Biochemist: The target is a bacterial polymerase beta nucleotidyltransferase domain-containing protein: MDMECLKKEILKRLDPLEPEAIIIFGSHAWGNPGNDSDLDIYVVTNDDFIPQNYKEKKEITLKVSRAIRDLQRHIPIDIMTHTKKMHQKFVEMNTLFSQSIMQKGIRLK

The starting nanobody, numbered sequentially along its chain, is: QLQLVESGGGLVQAGGSMRLSCAASRNIIDLLMGWHRQAPGKQRELVAKILFESPEYADSVKGRFTISRDNTKNTVYLQMNSLKVEDTAVYYCAAYNLRTKITYWGQGTQVTVSS

The predicted pose of the binder on its target:
Amino acid sequence: MDMECLKKEILKRLDPLEPEAIIIFGSHAWGNPGNDSDLDIYVVTNDDFIPQNYKEKKEITLKVSRAIRDLQRHIPIDIMTHTKKMHQKFVEMNTLFSQSIMQKGIRLK
Amino acid sequence: QLQLVESGGGLVQAGGSMRLSCAASRNIIDLLMGWHRQAPGKQRELVAKILFESPEYADSVKGRFTISRDNTKNTVYLQMNSLKVEDTAVYYCAAYNLRTKITYWGQGTQVTVSS
């Protein structure tokens, strides 16, 4: 996959949100992606709280998805979104999944 | 299937300009479009590529060549300025489908830069 052009398109849309991090993970980062593999992207927003209800969680995920929606219509992209506080807890859980993202993920920002 | 047809090549003096066009037989909005070139006795090399509005260029053409696209006409352009004799080559349009990983090629158009 040609990551330079795609990286630019992702950053153009997400940088205005001033995210803390943007990380590609999954088969595109540490595996051999198949022909129909989705591009997995982990976004850490600059928000410094843990959502306390569905509305707050939806607002966080929607601002990211809206920013990249036009790209997602044409390219198979899956997005996982955390605030800074959710990210801290995610890393502290130290699961195989969180370790893979943090150790093997391709950092765009 | 996707068909690509290049046009606009020909003879030009060094220092001159030329614009190549690549017409596609269908919508190209989600394709990685590019221009490659092959000089006699050399391997084909990437010149420029574009995904949506994000172009990338080979170092040898940066600042002189501009790739662009018009999705309403299913067409990709290569504007070549400050041409040099070493830019002489057959120029090929390419389209890469990011989902299927299939690459489609045009027939090529000759660009000859005379001193």

Structural biologist: Every structure and binding outcome here comes from computation rather than measurement.

Biochemist: If the binder carried Leu98→Tyr, would it hold the target more firmly?

Structural biologist: Yes, far more firmly in the prediction, and this becomes the baseline. In the binder's CDR3, leucine rests against target Ile75 alone. Tyrosine keeps that contact, reaches target Met1 and Asp2, and hydrogen-bonds to the Asp2 backbone, so its long, hydroxyl-tipped side chain seems to tie these loops together. Binder Lys49 also gains a salt bridge to target Glu4, and binder Leu32 meets target Cys5.

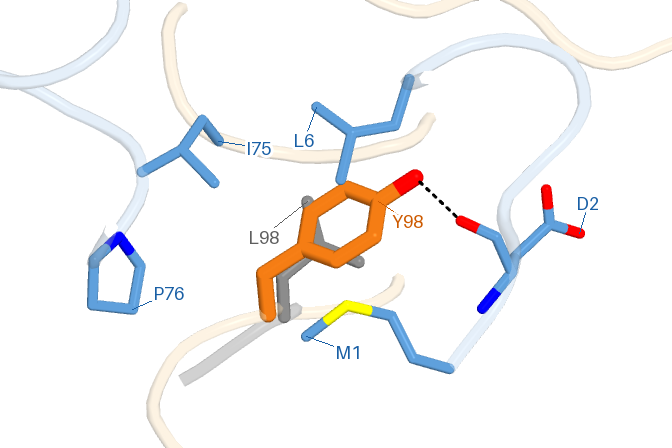
Leu98→Tyr near target Met1, Asp2 and Ile75, with the old side chain gray, the new one orange and target residues blue. The close-ups each come from a single predicted structure, whose polar contacts are dashed; only those that persist from model to model count as bonds in the text.

Biochemist: Does the Glu56→Tyr variant still hold on as well as the baseline?

Structural biologist: Yes, and the model has it holding better, so the mutation stays. This CDR2 glutamate forms a salt bridge with target Lys8 but sits close to the negative target Glu4. Tyrosine simply lies against Glu4. Relieving the repulsion probably outweighs losing the bridge.

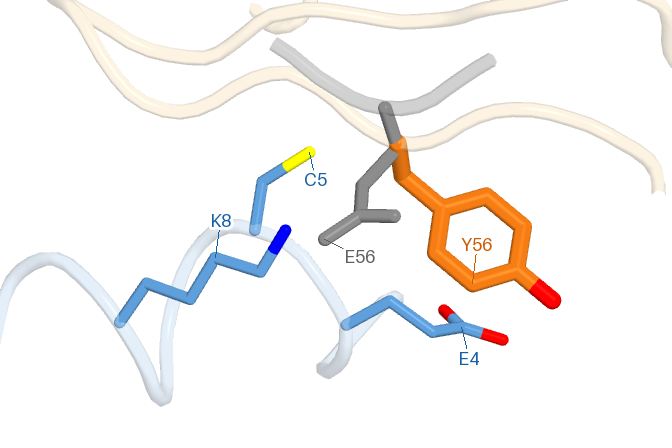
Glu56→Tyr beside target Glu4, Cys5 and Lys8.

Biochemist: Good or bad for binding: Ser54→Asp?

Structural biologist: Very bad, as predicted binding goes, so serine stays. From CDR2 it fits against Lys8 and Glu9 on a target helix, hydrogen-bonding to Glu9 through both backbone and side chain. The variant has no reliable modelled placement. Aspartate would replace a hydrogen-bond donor with a negative charge beside that glutamate, a likely cause.

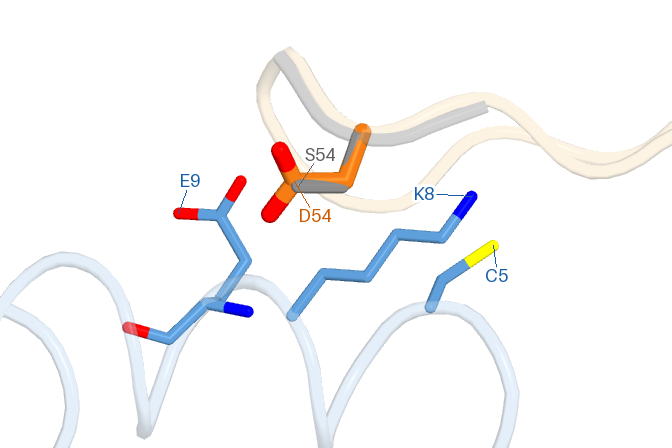
Ser54→Asp laid onto the baseline pose, near target Cys5, Lys8 and Glu9.

Biochemist: Would Arg99→Lys give a firmer hold?

Structural biologist: No, the computed hold is about the same, and the baseline stands. This CDR3 arginine hydrogen-bonds to the backbone of target Arg73 and His74 and touches Pro76, while lysine only leans on His74. Those bonds apparently add little overall.

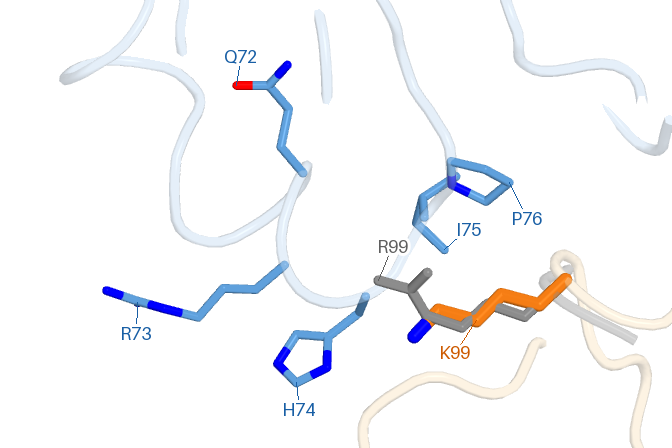
Arg99→Lys with target Arg73, His74 and Pro76.

Biochemist: Does the binder hold on as well with Glu53→Asp?

Structural biologist: Yes, about as well in the model, though the mutation isn't kept. Shortening this CDR2 side chain loses the salt bridge to target Lys12, but its backbone still bonds to target Glu9. That suggests the bridge is dispensable.

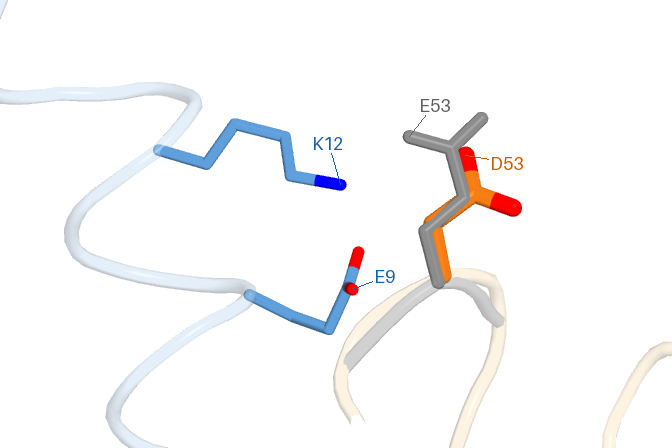
Glu53→Asp beside target Glu9 and Lys12.

Biochemist: Is Leu32→Val good or bad for binding?

Structural biologist: It is predicted to be very bad, so leucine remains. This CDR1 residue sits against target Asp2 and Cys5, and with valine no convincing complex emerges. Valine is also hydrophobic, but it is shorter and branches nearer the backbone, so it may fail to fill the space.

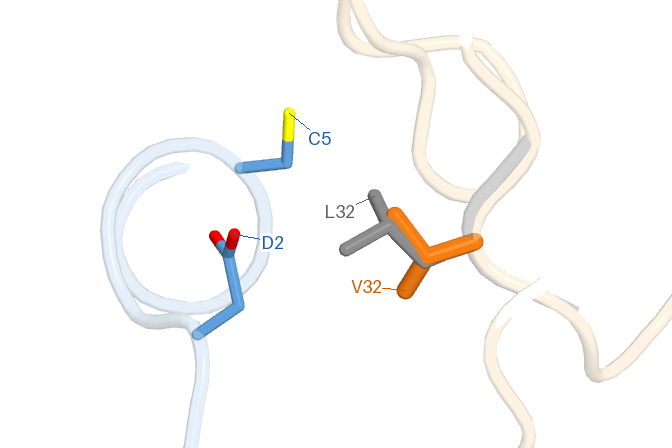
Leu32→Val superimposed on the baseline pose, by target Asp2 and Cys5.

Biochemist: With Ser54→Met/Lys101→Glu, would the grip be firmer?

Structural biologist: No, the expected grip is far weaker, and neither mutation is kept. The binder can no longer be placed with confidence. Methionine adds bulk and lacks serine's hydroxyl for target Glu9, whereas binder Lys101, in CDR3, only grazes target Gly34, Asn35 and Ser37. I suspect position 54, but this step can't separate them.

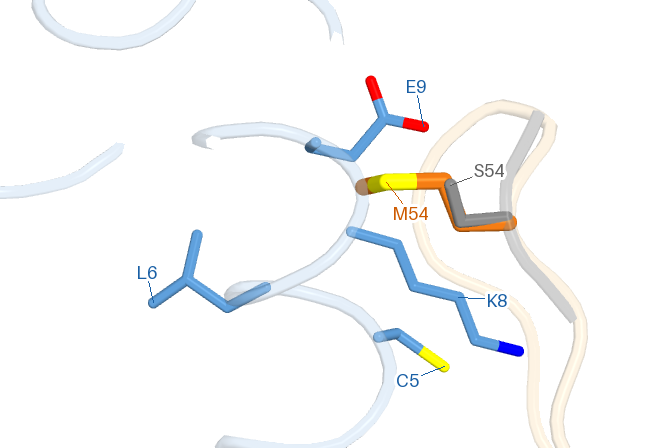
Ser54→Met laid onto the baseline pose, among target Cys5, Leu6, Lys8 and Glu9.

Biochemist: Does the Pro55→Gln variant hold on as well as before?

Structural biologist: Yes, about as well by prediction, leaving the baseline unchanged. This CDR2 position bonds to target Lys8 through its backbone, which glutamine also does. Binder Leu51 loses contact with target Glu9 at no evident cost.

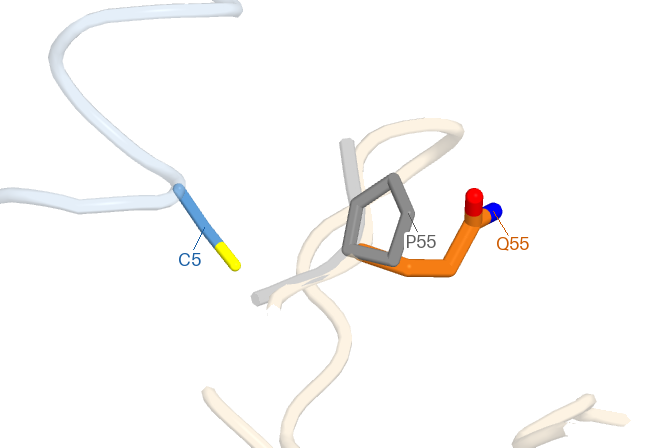
Pro55→Gln near target Cys5.

Biochemist: Good or bad for binding: Tyr96→Glu?

Structural biologist: Bad in the model, so tyrosine stays. This CDR3 ring only brushes target Met1, and glutamate makes no lasting contact. Binder Arg99 also loses its bond to the target His74 backbone. These small changes don't explain the result well; perhaps the ring supports the shape of CDR3.

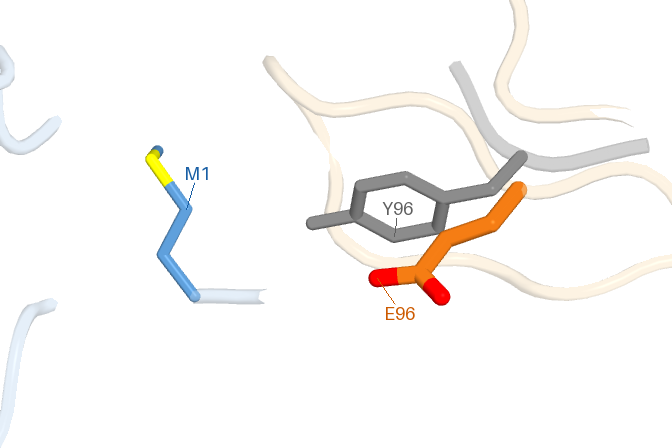
Tyr96→Glu near target Met1.

Biochemist: If the binder carried Asp30→Gly/Arg99→Ala, would it hold more firmly?

Structural biologist: Yes, it is predicted to, and both mutations join the baseline. Asp30 in CDR1 rests on target His74, while Arg99 bonds to the target backbone there. Glycine and alanine only skim that patch, and binder Leu51 gains contact with target Ile75. Smaller residues may let the binder settle more snugly, though neither mutation can be credited alone.

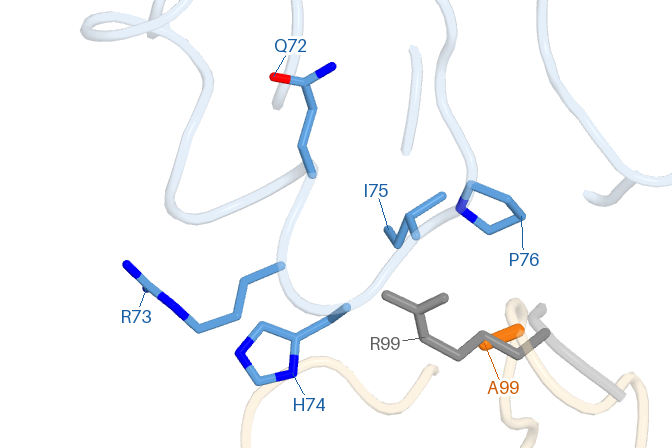
Arg99→Ala with target Arg73, His74, Ile75 and Pro76.

Biochemist: Does it still hold on as well with Ser54→Gly?

Structural biologist: No, the computed hold is much weaker, so serine remains. No dependable binding arrangement appears. Glycine adds neither charge nor bulk, which points to the loss of serine itself: all the replacements so far lack its hydroxyl for target Glu9. Glycine may also loosen the loop.

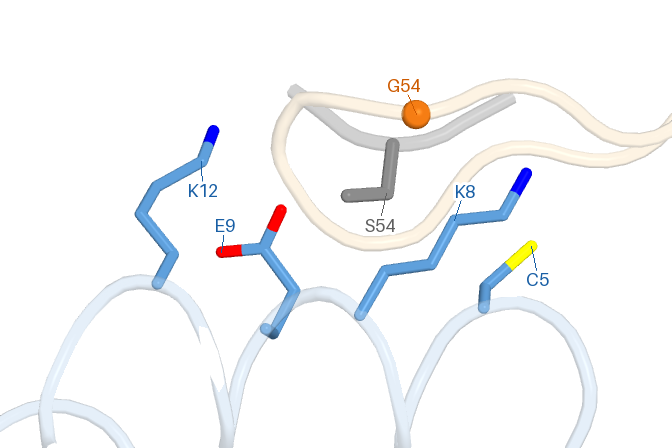
Ser54→Gly superimposed on the baseline pose, near target Cys5, Lys8 and Glu9.

Biochemist: Is Tyr56→Arg/Tyr98→Arg good or bad for binding?

Structural biologist: Very bad in the prediction, and both tyrosines stay. Their contacts with target Met1, Asp2, Glu4 and Ile75 vanish as the binder adopts a different pose. There Arg98 forms a salt bridge with target Asp40, and Arg56 hardly reaches target Asp38 and Asp78. Flexible cations seem poor substitutes for the rings, although either mutation could be responsible.

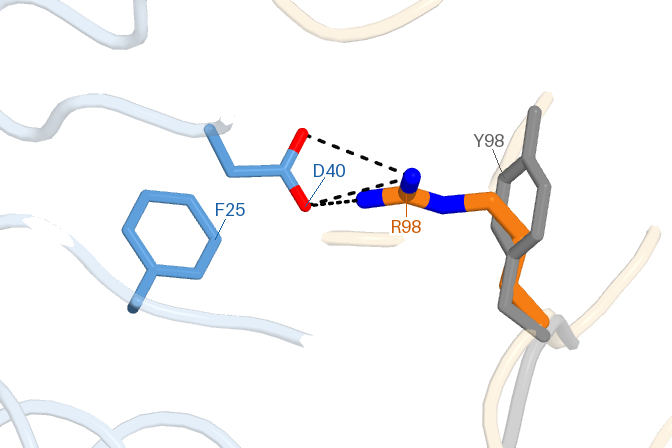
Tyr98→Arg near target Phe25 and Asp40, with the old binder laid onto the new pose.

Biochemist: Would Glu53→Asn make the hold firmer?

Structural biologist: No, it is modelled as about equally firm, so glutamate stays. Like aspartate, asparagine keeps the backbone bond to target Glu9 without bridging to Lys12, so even the charge looks optional. Binder Ile29 also picks up packing against target His74.

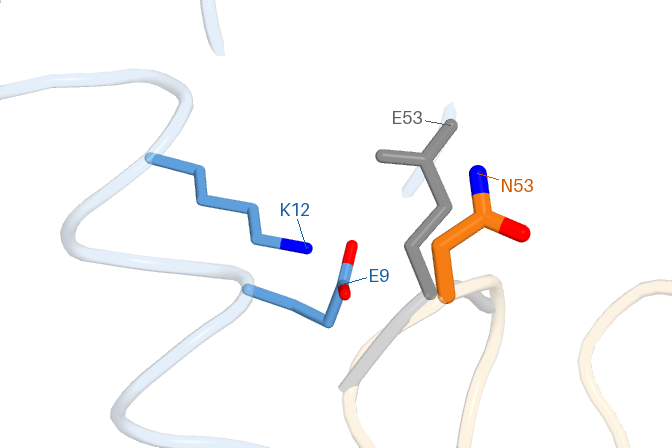
Glu53→Asn beside target Glu9 and Lys12.

Biochemist: Does the Tyr98→Leu variant hold on as well as the baseline?

Structural biologist: No, far less well by prediction, and tyrosine is retained. Leucine still touches target Ile75 but gives up Met1, Asp2 and the hydrogen bond. This mirrors the first step, so the mutations kept since then don't make the tyrosine redundant.

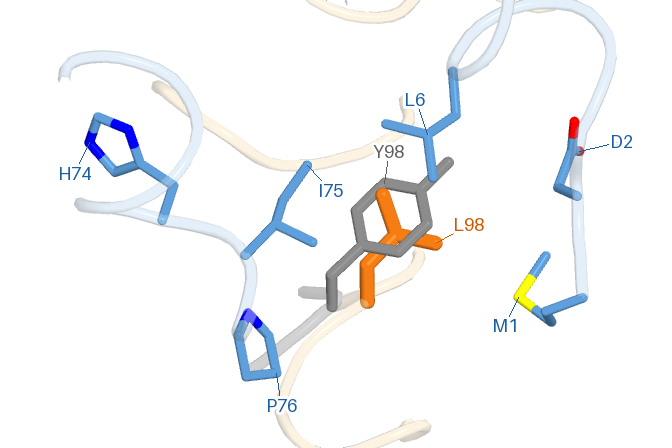
Tyr98→Leu among target Met1, Asp2 and Ile75.

Biochemist: Good or bad for binding: Ile29→Leu/Gly30→Thr?

Structural biologist: Bad, the model says, so the pair is dropped. In CDR1, position 29 loses its backbone bond to target His74, while threonine now presses against that histidine. Binder Leu51 and Ser54 lose contact with target Ile75 and Cys5 respectively, suggesting a small shift in seating.

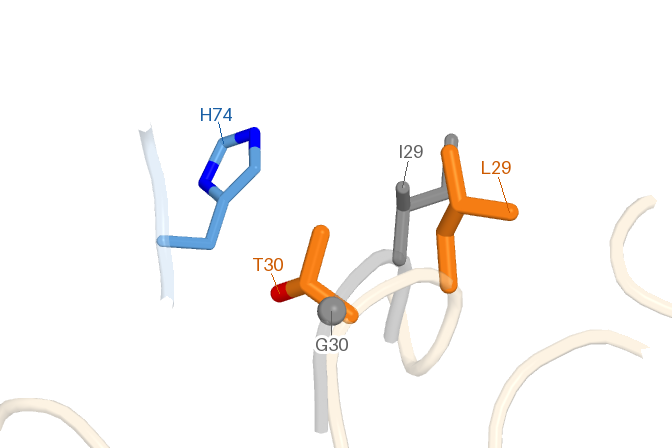
Ile29→Leu/Gly30→Thr beside target His74.

Biochemist: With Ile29→Leu alone, would the binder hold more firmly than the baseline?

Structural biologist: No, about as firmly in the prediction, so isoleucine stays. Leucine keeps the backbone bond to target His74 and also lies against it. The previous loss therefore probably comes from threonine at 30, alone or in combination with leucine.

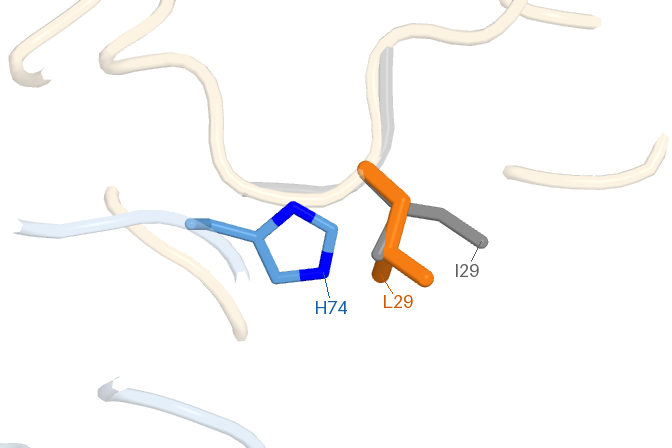
Ile29→Leu beside target His74.

Biochemist: Does the Pro55→Ser variant still hold on as well?

Structural biologist: Yes, the expected hold is much the same, and the baseline stands. The backbone bond to target Lys8 survives, as with glutamine, so the proline ring seems unnecessary. Elsewhere, binder Ile29 gains packing on target His74 and binder Lys49 slips off target Cys5.

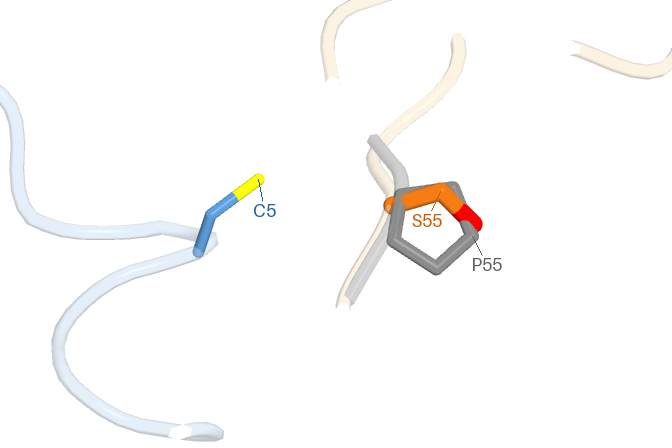
Pro55→Ser near target Cys5.

Biochemist: Is Phe52→His good or bad for binding?

Structural biologist: It is computed to be very bad, so phenylalanine remains. This CDR2 ring nestles against Glu9 and Leu71, both in target helices, and the variant yields no trustworthy pose. Histidine is smaller and more polar, so it probably can't supply the same hydrophobic packing.

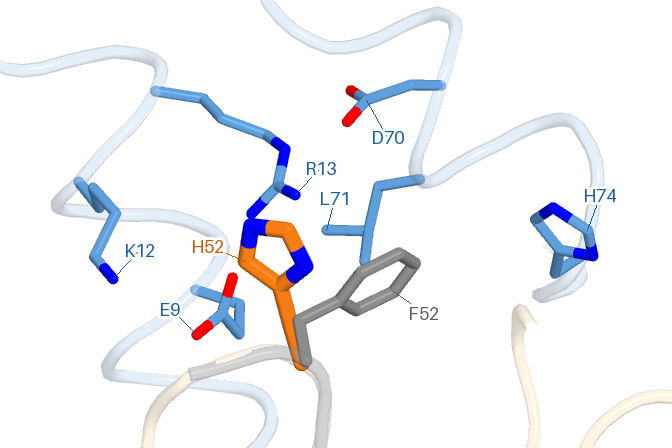
Phe52→His laid onto the baseline pose, near target Glu9, Leu71 and His74.

Biochemist: Would Tyr56→Phe give a firmer hold?

Structural biologist: No, the predicted hold is about the same, and tyrosine stays. Either ring lies against target Glu4, so the hydroxyl appears to contribute little here.

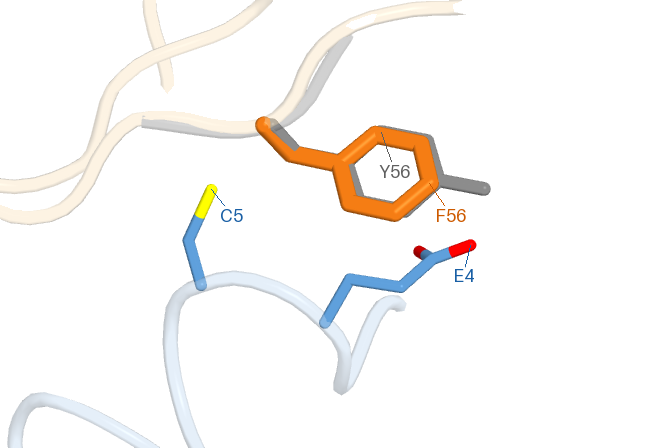
Tyr56→Phe beside target Glu4 and Cys5.

Biochemist: Which design comes out best overall?

Structural biologist: The one carrying Asp30→Gly/Glu56→Tyr/Leu98→Tyr/Arg99→Ala. Its interface is confidently modelled, and its predicted binding is far better than the start's. Its sequence is: QLQLVESGGGLVQAGGSMRLSCAASRNIIGLLMGWHRQAPGKQRELVAKILFESPYYADSVKGRFTISRDNTKNTVYLQMNSLKVEDTAVYYCAAYNYATKITYWGQGTQVTVSS

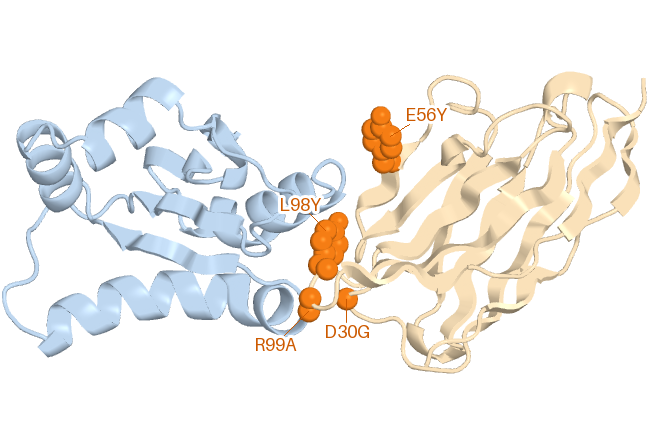
The final complex, with the target pale blue, the binder pale orange and side chains that differ from the start as orange spheres.

Biochemist: So what does this target want from a binder?

Structural biologist: The predictions favor a binder that spans the target's N-terminal residues, the helix that follows, and the patch from Leu71 to Ile75. On the binder, they favor tyrosine at 98 for reach and hydrogen bonding, a hydrophobic ring at 52, leucine's length at 32, and serine's small hydroxyl-bearing side chain at 54. Binder Lys49 pairs with target Asp2 and Glu4, and binder Leu51 adds packing, though neither is varied here.

Binder position 56 does best with an uncharged aromatic ring, and small residues at 30 and 99 are favored as a pair. Tyr96 is worth keeping despite its slight contact. Positions 29, 53 and 55 bond through their backbones and tolerate the single substitutions tried.

The predictions argue against acidic side chains facing target Glu4 or Glu9, against threonine at binder position 30 alongside Leu29, and against swapping the tyrosines at 56 and 98 together for arginine. They also warn against seemingly mild changes at the main packing positions, such as valine at 32 or histidine at 52.